The target was the transcriptional repressor DicA from Cyanophyceae.

Target sequence: MAQADVTKFGTPVRPTNLIGPQVRYLRERLGLTQDELAGRLSRYGLELDYVKIGQIENGKRRVIDWELVGFARALGVSVDWLLYGDEGRL

Starting nanobody binder, numbered sequentially along the chain: QLQLVESGGGLVQAGGSLRLSCTASGSSNWEGWFRQGPGKEREFVAVIAVADGSTYYVDSVKGRFTISRDNAKNTLYLQMNSLKSEDTAVYYCAAFKVSSEPKEYWGKGTRVTVSS

Computed backbone of the complex, before any changes:
């Protein structure tokens, strides 16, 4: 994401990804390290090392659609929850 | 509702072994063991991904503890070998069920005491 800032006329700033907080939350609840999640994601077809997973969790790296599906499968959650969390929509 | 019933706790000498069991009333996506020592917060011990059998452990138990599952009996096990006094805790079985909203289920715990 080259430019995500607000333009001169207030175009909204979008987050770099939507799933980072949910990935971190669930990974930590399951007791997995970022490196262990990376190894698991490799079995689901994703070549993301622990550095990239950390970047995703901290909102510093984009997540493309097939990566989103891979995360959902590897963590065992729905795509919907991964995007929006539990009661995140108030 | 998913019900979890632990068994197998007890008193054991350091260096000894115990096997914990947890019978579940249904299936889930992840099952694991957590423990709470005296005056400590509950900590992760081990987890298994039910679909593919992958296992993960906290570093302090690697090589000593083995998590496993009997899918036909819906029973989760924790084989604990080379027990140390620091392993003294109440051990809890946990299950994480996938839905549009993940749900966590917990057993009531089984006490393990390791004496010197």
């Amino acid at each position: 994401m080259a430019q995500a800032d607000v333009t001169k006329f207030g175009t909204p700033v979008r987050p770099t990804n939507l799933i980072g907080p949910q990935v971190r939350y669930l990974r930590e609840r399951l007791g997995l390290t970022q490196d262990e999640l990376a190894g698991r994601l490799s079995r689901y077809g994703l070549e993301l090392d622990y550095v990239k997973i950390g970047q995703i969790e901290n909102g510093k790296r984009r997540v493309i659609d097939w990566e989103l599906v891979g995360f959902a499968r590897a963590l065992g959650v729905s795509v919907d929850w991964l995007l929006y969390g539990d009661e995140g929509r108030l | 509702q998913l019900q979890l019933v632990e068994s197998g706790g007890g008193l054991v000498q350091a260096g000894g072994s115990l096997r914990l069991s947890c019978t579940a009333s249904g299936s889930s996506n992840w099952e694991g063991w957590f423990r709470q020592g005296p005056g400590k917060e509950r900590e992760f011990v081990a987890v298994i991904a039910v679909a593919d059998g992958s296992t993960y452990y906290v570093d302090s138990v690697k090589g000593r503890f083995t998590i496993s599952r009997d899918n036909a009996k819906n029973t989760l096990y924790l084989q604990m070998n080379s027990l140390k006094s620091e392993d003294t805790a109440v051990y809890y079985c946990a299950a994480f069920k996938v839905s549009s909203e993940p749900k966590e289920y917990w057993g009531k715990g089984t006490r393990v005491t390791v004496s010197s």

Every structure here was predicted, and every binding outcome was computed from those structures rather than measured.

The first step, V98L in the binder, gave a predicted gain and was kept. Val98 had rested against the target's loop residues Gly76 and Val77. Leu98 retained Val77 and reached Leu26 on a target helix, while binder Asn29 gained a hydrogen bond to the backbone of target Gly76. The longer side chain probably filled this hydrophobic patch better.

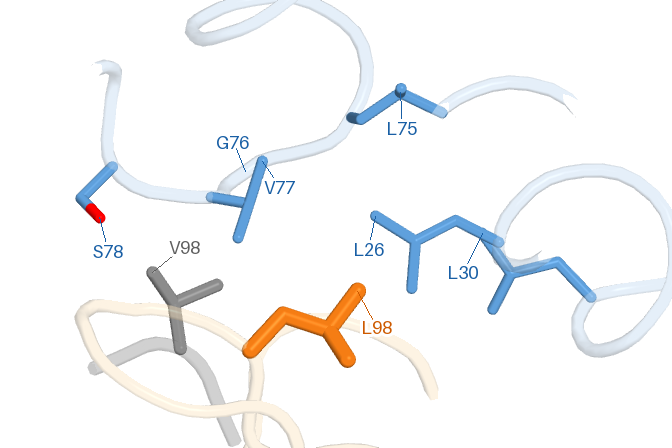
The V98L swap beside target Leu26, Gly76 and Val77, with the old side chain in gray, the new one in orange and target residues in blue. Each close-up shows one of several predicted models, with close polar atoms joined by dashes; the text follows the consensus of the predictions, so the two can differ.

With F96M, the design was predicted to bind more weakly, and Phe96 stayed. Its ring had lain against target Leu30. Methionine touched both Leu30 and neighboring Arg29, but binder Tyr56 lost its hydrogen bond to target Arg43. A flexible chain may have supported the interface less well than a rigid ring.

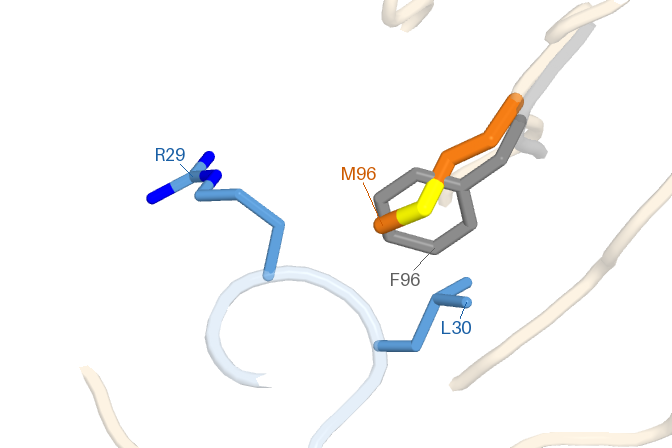
The F96M swap with target Arg29 and Leu30.

The swap S100R brought a large predicted loss and was dropped. The backbone hydrogen bond from this position moved from target Arg89 to Asp86. Elsewhere, binder Asp52 and Tyr56 lost their hydrogen bonds to target Tyr44 and Arg43, respectively, suggesting that the bulky arginine shifted how the whole binder sat.

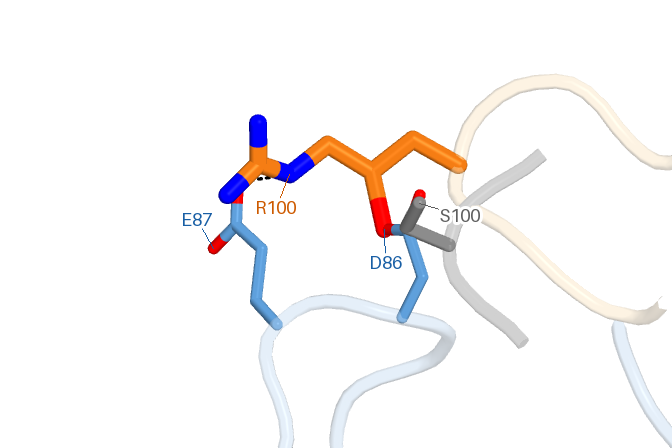
S100R near target Asp86 and Glu87, with the old binder superimposed on the new pose.

Next, F96L lowered predicted affinity relative to the best design so far and was set aside. Leucine contacted target Leu30 just as phenylalanine had, so the contacts alone did not explain the difference. The smaller side chain may have covered less of that surface.

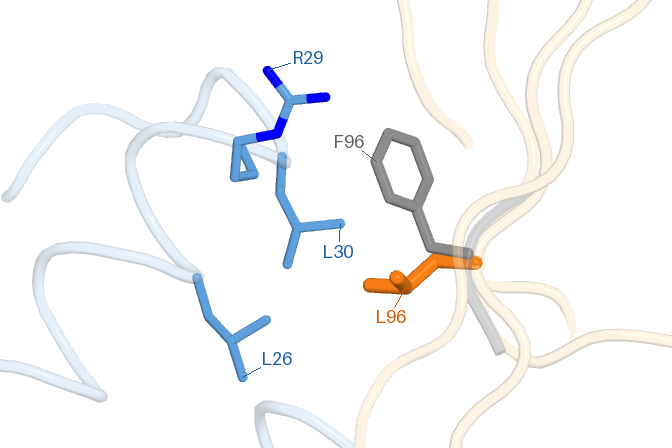
The F96L swap among target Leu26, Arg29 and Leu30.

For D52E, the outcome was a large predicted loss. Binder Asp52 had formed a salt bridge with target Arg40 and a hydrogen bond with Tyr44, whereas the variant could not be placed reliably on the target and was discarded. Glutamate preserved the charge but added a methylene group, which suggested that side-chain length mattered here.

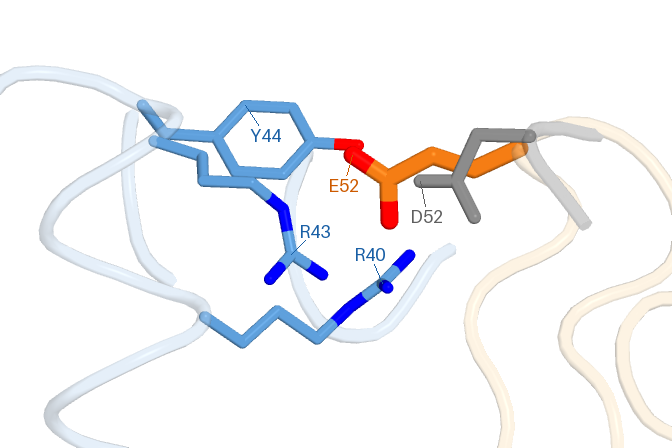
D52E overlaid on the earlier design's pose, beside target Arg40, Arg43 and Tyr44.

At the same position, D52G was predicted to bind far more weakly, so Asp52 remained. Glycine removed the carboxylate that had engaged target Arg40 and Tyr44, and no dependable binding arrangement emerged. Together with the glutamate result, this pointed to a preference for a short acidic side chain.

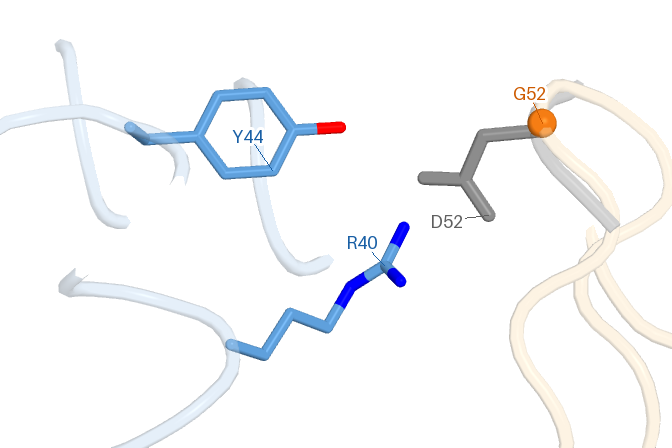
D52G overlaid on the earlier design's pose, beside target Arg40 and Tyr44.

The swap L98I resulted in a predicted loss, leaving Leu98 in place. Leucine had contacted target Leu26 and Val77, while isoleucine met only Gly76. Like the original valine, isoleucine branches close to the backbone, a shape that appeared less able to reach the target helix.

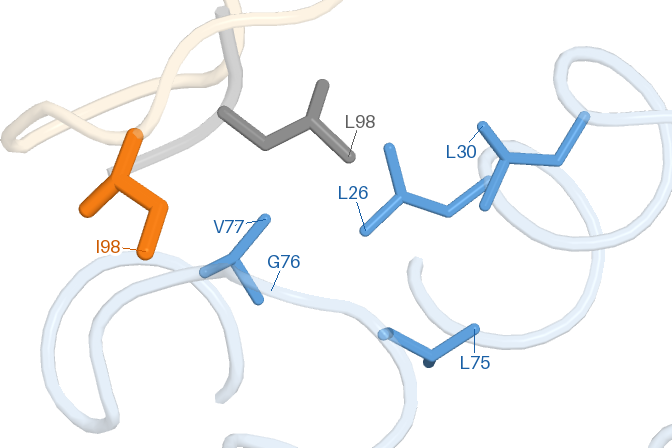
The L98I swap with target Leu26, Gly76 and Val77.

The A49E step produced a large predicted loss and was not retained. Binder Ala49 had only grazed target Arg40, and Glu49 formed a salt bridge with it. Binder Asp52 gained a salt bridge to target Arg43, while binder Leu98 added contact with target Leu30 and a backbone hydrogen bond with Val77. However, the hydrogen bonds from binder Asn29 to target Gly76 and from binder Asp52 to target Tyr44 disappeared. Another acid near Asp52 may have rearranged the interface at a cost that outweighed the new contacts.

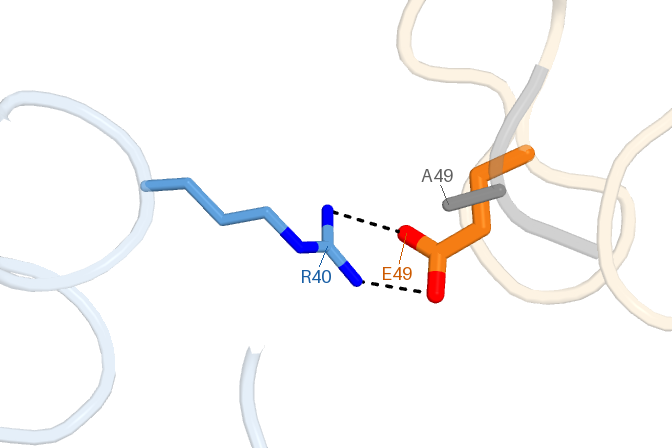
The A49E swap next to target Arg40.

After Y56R, predicted binding fell sharply, and the swap was rejected. Binder Tyr56 had leaned on target Leu32 and Glu36 and hydrogen-bonded to Arg43, but the variant's position on the target was uncertain. Arginine removed the aromatic ring and may have brought an unfavorable positive charge near target Arg40 and Arg43.

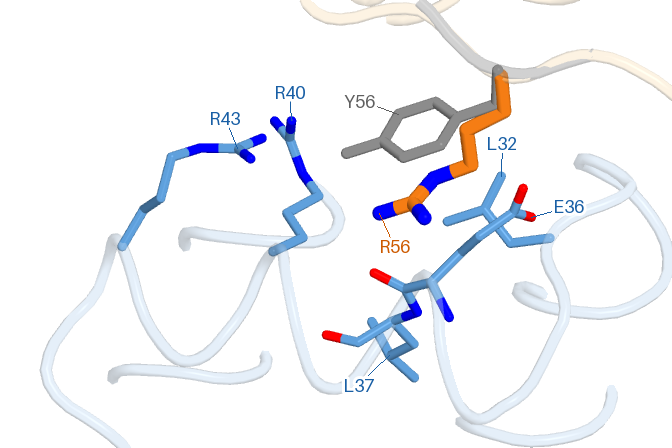
Y56R overlaid on the earlier design's pose, beside target Leu32, Glu36, Arg40 and Arg43.

The S99G variant was predicted to bind more tightly and became the best design so far. The backbone of binder Ser99 had hydrogen-bonded to target Ser78. Gly99 paired with the backbones of both Ser78 and Gly76 in that loop, although binder Asn29 gave up its own bond to Gly76. Glycine can adopt backbone angles that other residues disfavor, which may have let the two loops fit together more closely.

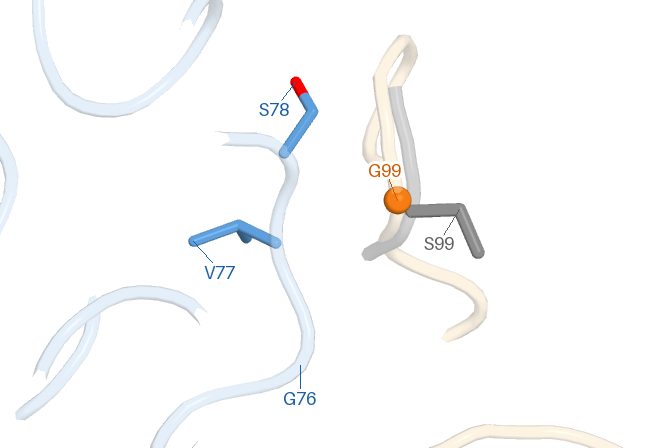
The S99G swap alongside target Gly76, Val77 and Ser78.

With V47M came a large predicted loss, and valine was retained. Binder Val47 had made only marginal contact with target Leu30 and Leu32, and the methionine variant yielded no trustworthy model of the complex. Light contact did not necessarily mean spare room, and the longer side chain may have crowded these leucines.

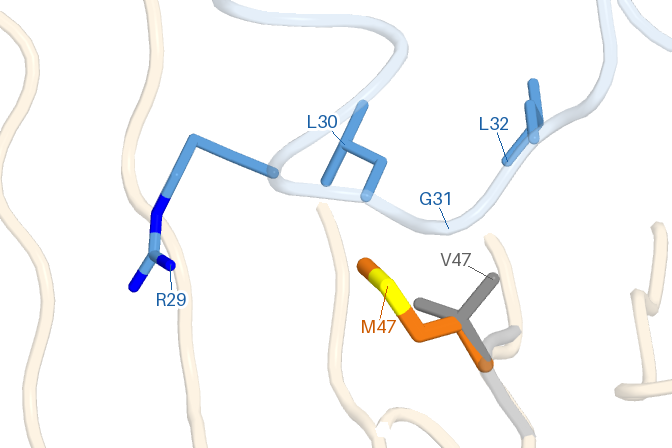
V47M overlaid on the earlier design's pose, near target Leu30 and Leu32.

Y56R was then tested on the design carrying Gly99, where it again caused a steep drop in predicted affinity and was discarded. Binder Tyr56 had still rested on target Leu32 and Glu36, though without the hydrogen bond to Arg43, and the variant's placement was once more unreliable. The penalty therefore seemed to involve more than that bond.

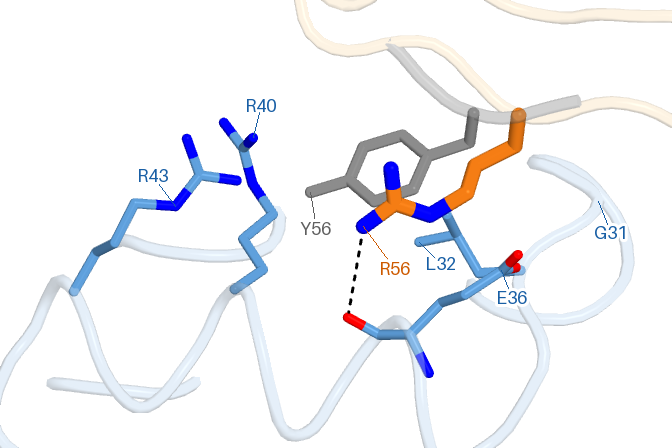
The Y56R swap with target Leu32, Glu36, Arg40 and Arg43.

The W30M design was predicted to bind much more weakly and went no further. Binder Trp30 had spanned target Leu30, Leu32 and Arg40 while hydrogen-bonding to the backbone of Leu75. With methionine, the binder could not be positioned with any certainty. Methionine has neither the broad indole ring nor its NH donor, and either absence could have contributed.

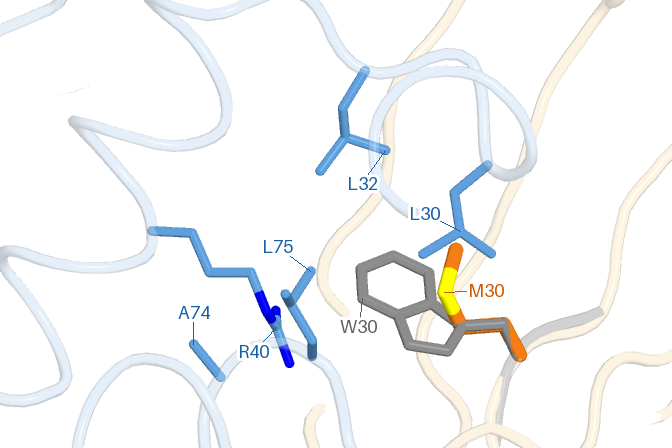
W30M overlaid on the earlier design's pose, among target Leu30, Leu32, Arg40 and Leu75.

For Y56M, the result was a predicted loss, so tyrosine stayed. Methionine preserved the contacts with target Leu32 and Glu36, but a salt bridge between binder Lys62 and target Glu36 disappeared. The flexible chain appeared to be only a partial substitute for the flat ring.

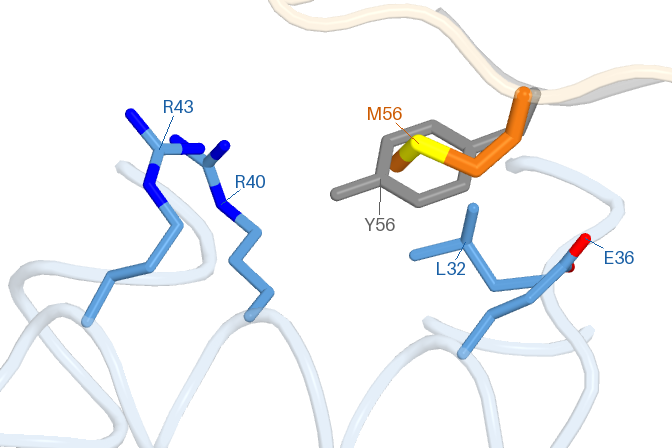
The Y56M swap beside target Leu32 and Glu36.

The Y56L step led to a large predicted loss and was dropped. Whereas tyrosine had lain against target Leu32 and Glu36, the leucine variant had no reliably modelled interface. Hydrophobicity alone seemed insufficient, and the shorter, branched leucine may have lacked the reach that methionine offered.

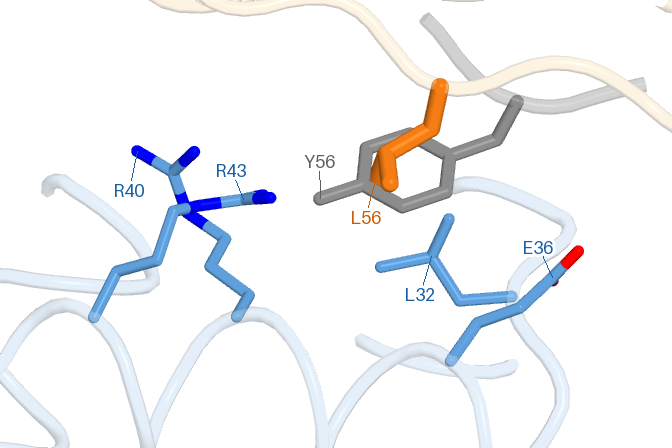
The Y56L swap with target Leu32, Glu36, Arg40 and Arg43.

When F96L was repeated with Gly99 present, predicted affinity fell far below that of the best design so far, and Phe96 was kept. Both side chains touched target Leu30, but with leucine, binder Gly99 lost its backbone hydrogen bonds to target Gly76 and Ser78. Binder Glu101 also came close to the like charge of target Asp86. The phenyl ring may thus have helped hold the adjoining binder loop in position.

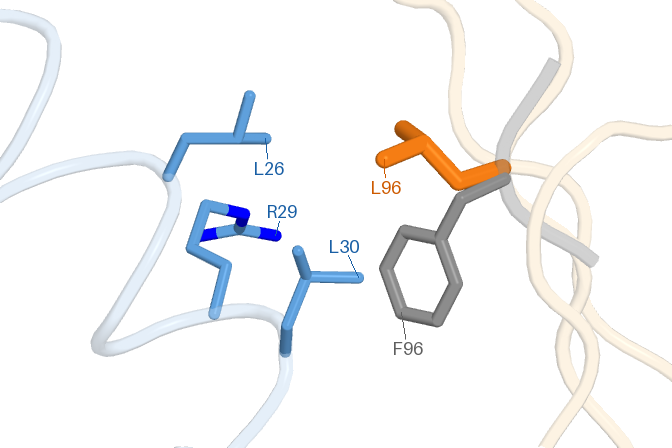
The F96L swap near target Leu26, Arg29 and Leu30.

The swap A49N yielded a predicted gain and was carried forward. Where alanine had only brushed target Arg40, binder Asn49 settled against it. The hydrogen bond from binder Ser54 to target Arg43 and the salt bridge from binder Lys62 to target Glu36 were lost. Being neutral and shorter than glutamate, asparagine may have added contact without competing with binder Asp52 for the arginine's charge.

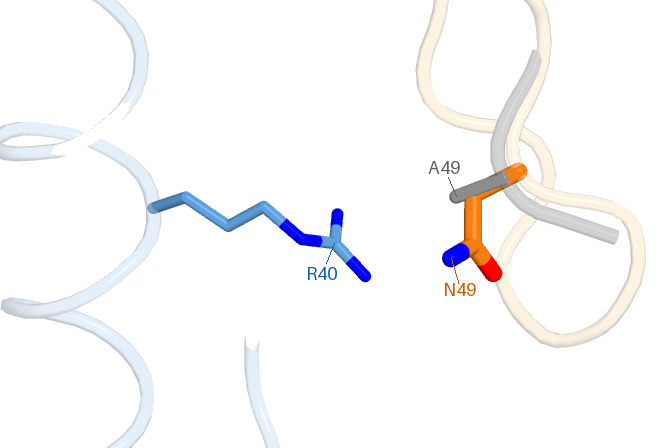
The A49N swap next to target Arg40.

The best design overall combined V98L, S99G and A49N. It was predicted to bind far more tightly than the starting nanobody, through a confidently modelled interface.

Final sequence: QLQLVESGGGLVQAGGSLRLSCTASGSSNWEGWFRQGPGKEREFVAVINVADGSTYYVDSVKGRFTISRDNAKNTLYLQMNSLKSEDTAVYYCAAFKLGSEPKEYWGKGTRVTVSS

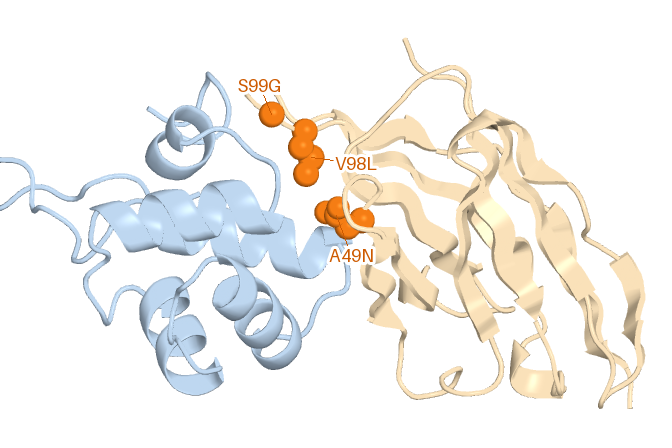
The whole final complex, with the target in pale blue, the binder in pale orange and the side chains changed by A49N, V98L and S99G as orange spheres.

Against this target, the predictions favored aromatic cover for the surface around its Leu30 and Leu32, supplied by binder Trp30, Tyr56 and Phe96 along with Phe44, which was never varied. Target Arg40 was best served by a short acid at binder position 52 and a compact neutral amide at 49, with binder Ser54 adding a hydrogen bond. Along the target loop from Gly76 to Ser78, the preferred binder residues were Leu98, which also reached target Leu26, and Gly99, which paired backbone to backbone. Binder Pro102 on target Trp81 and the salt bridge from binder Glu104 to target Arg29 completed the interface, though neither was tested.

The predictions argued against replacing the binder's rings at 30, 56 and 96 with open chains, lengthening or removing the acid at 52, and branching near the backbone at 98. They also disfavored methionine at 47, arginine at 56 or 100, and glutamate at 49, despite the salt bridge it formed.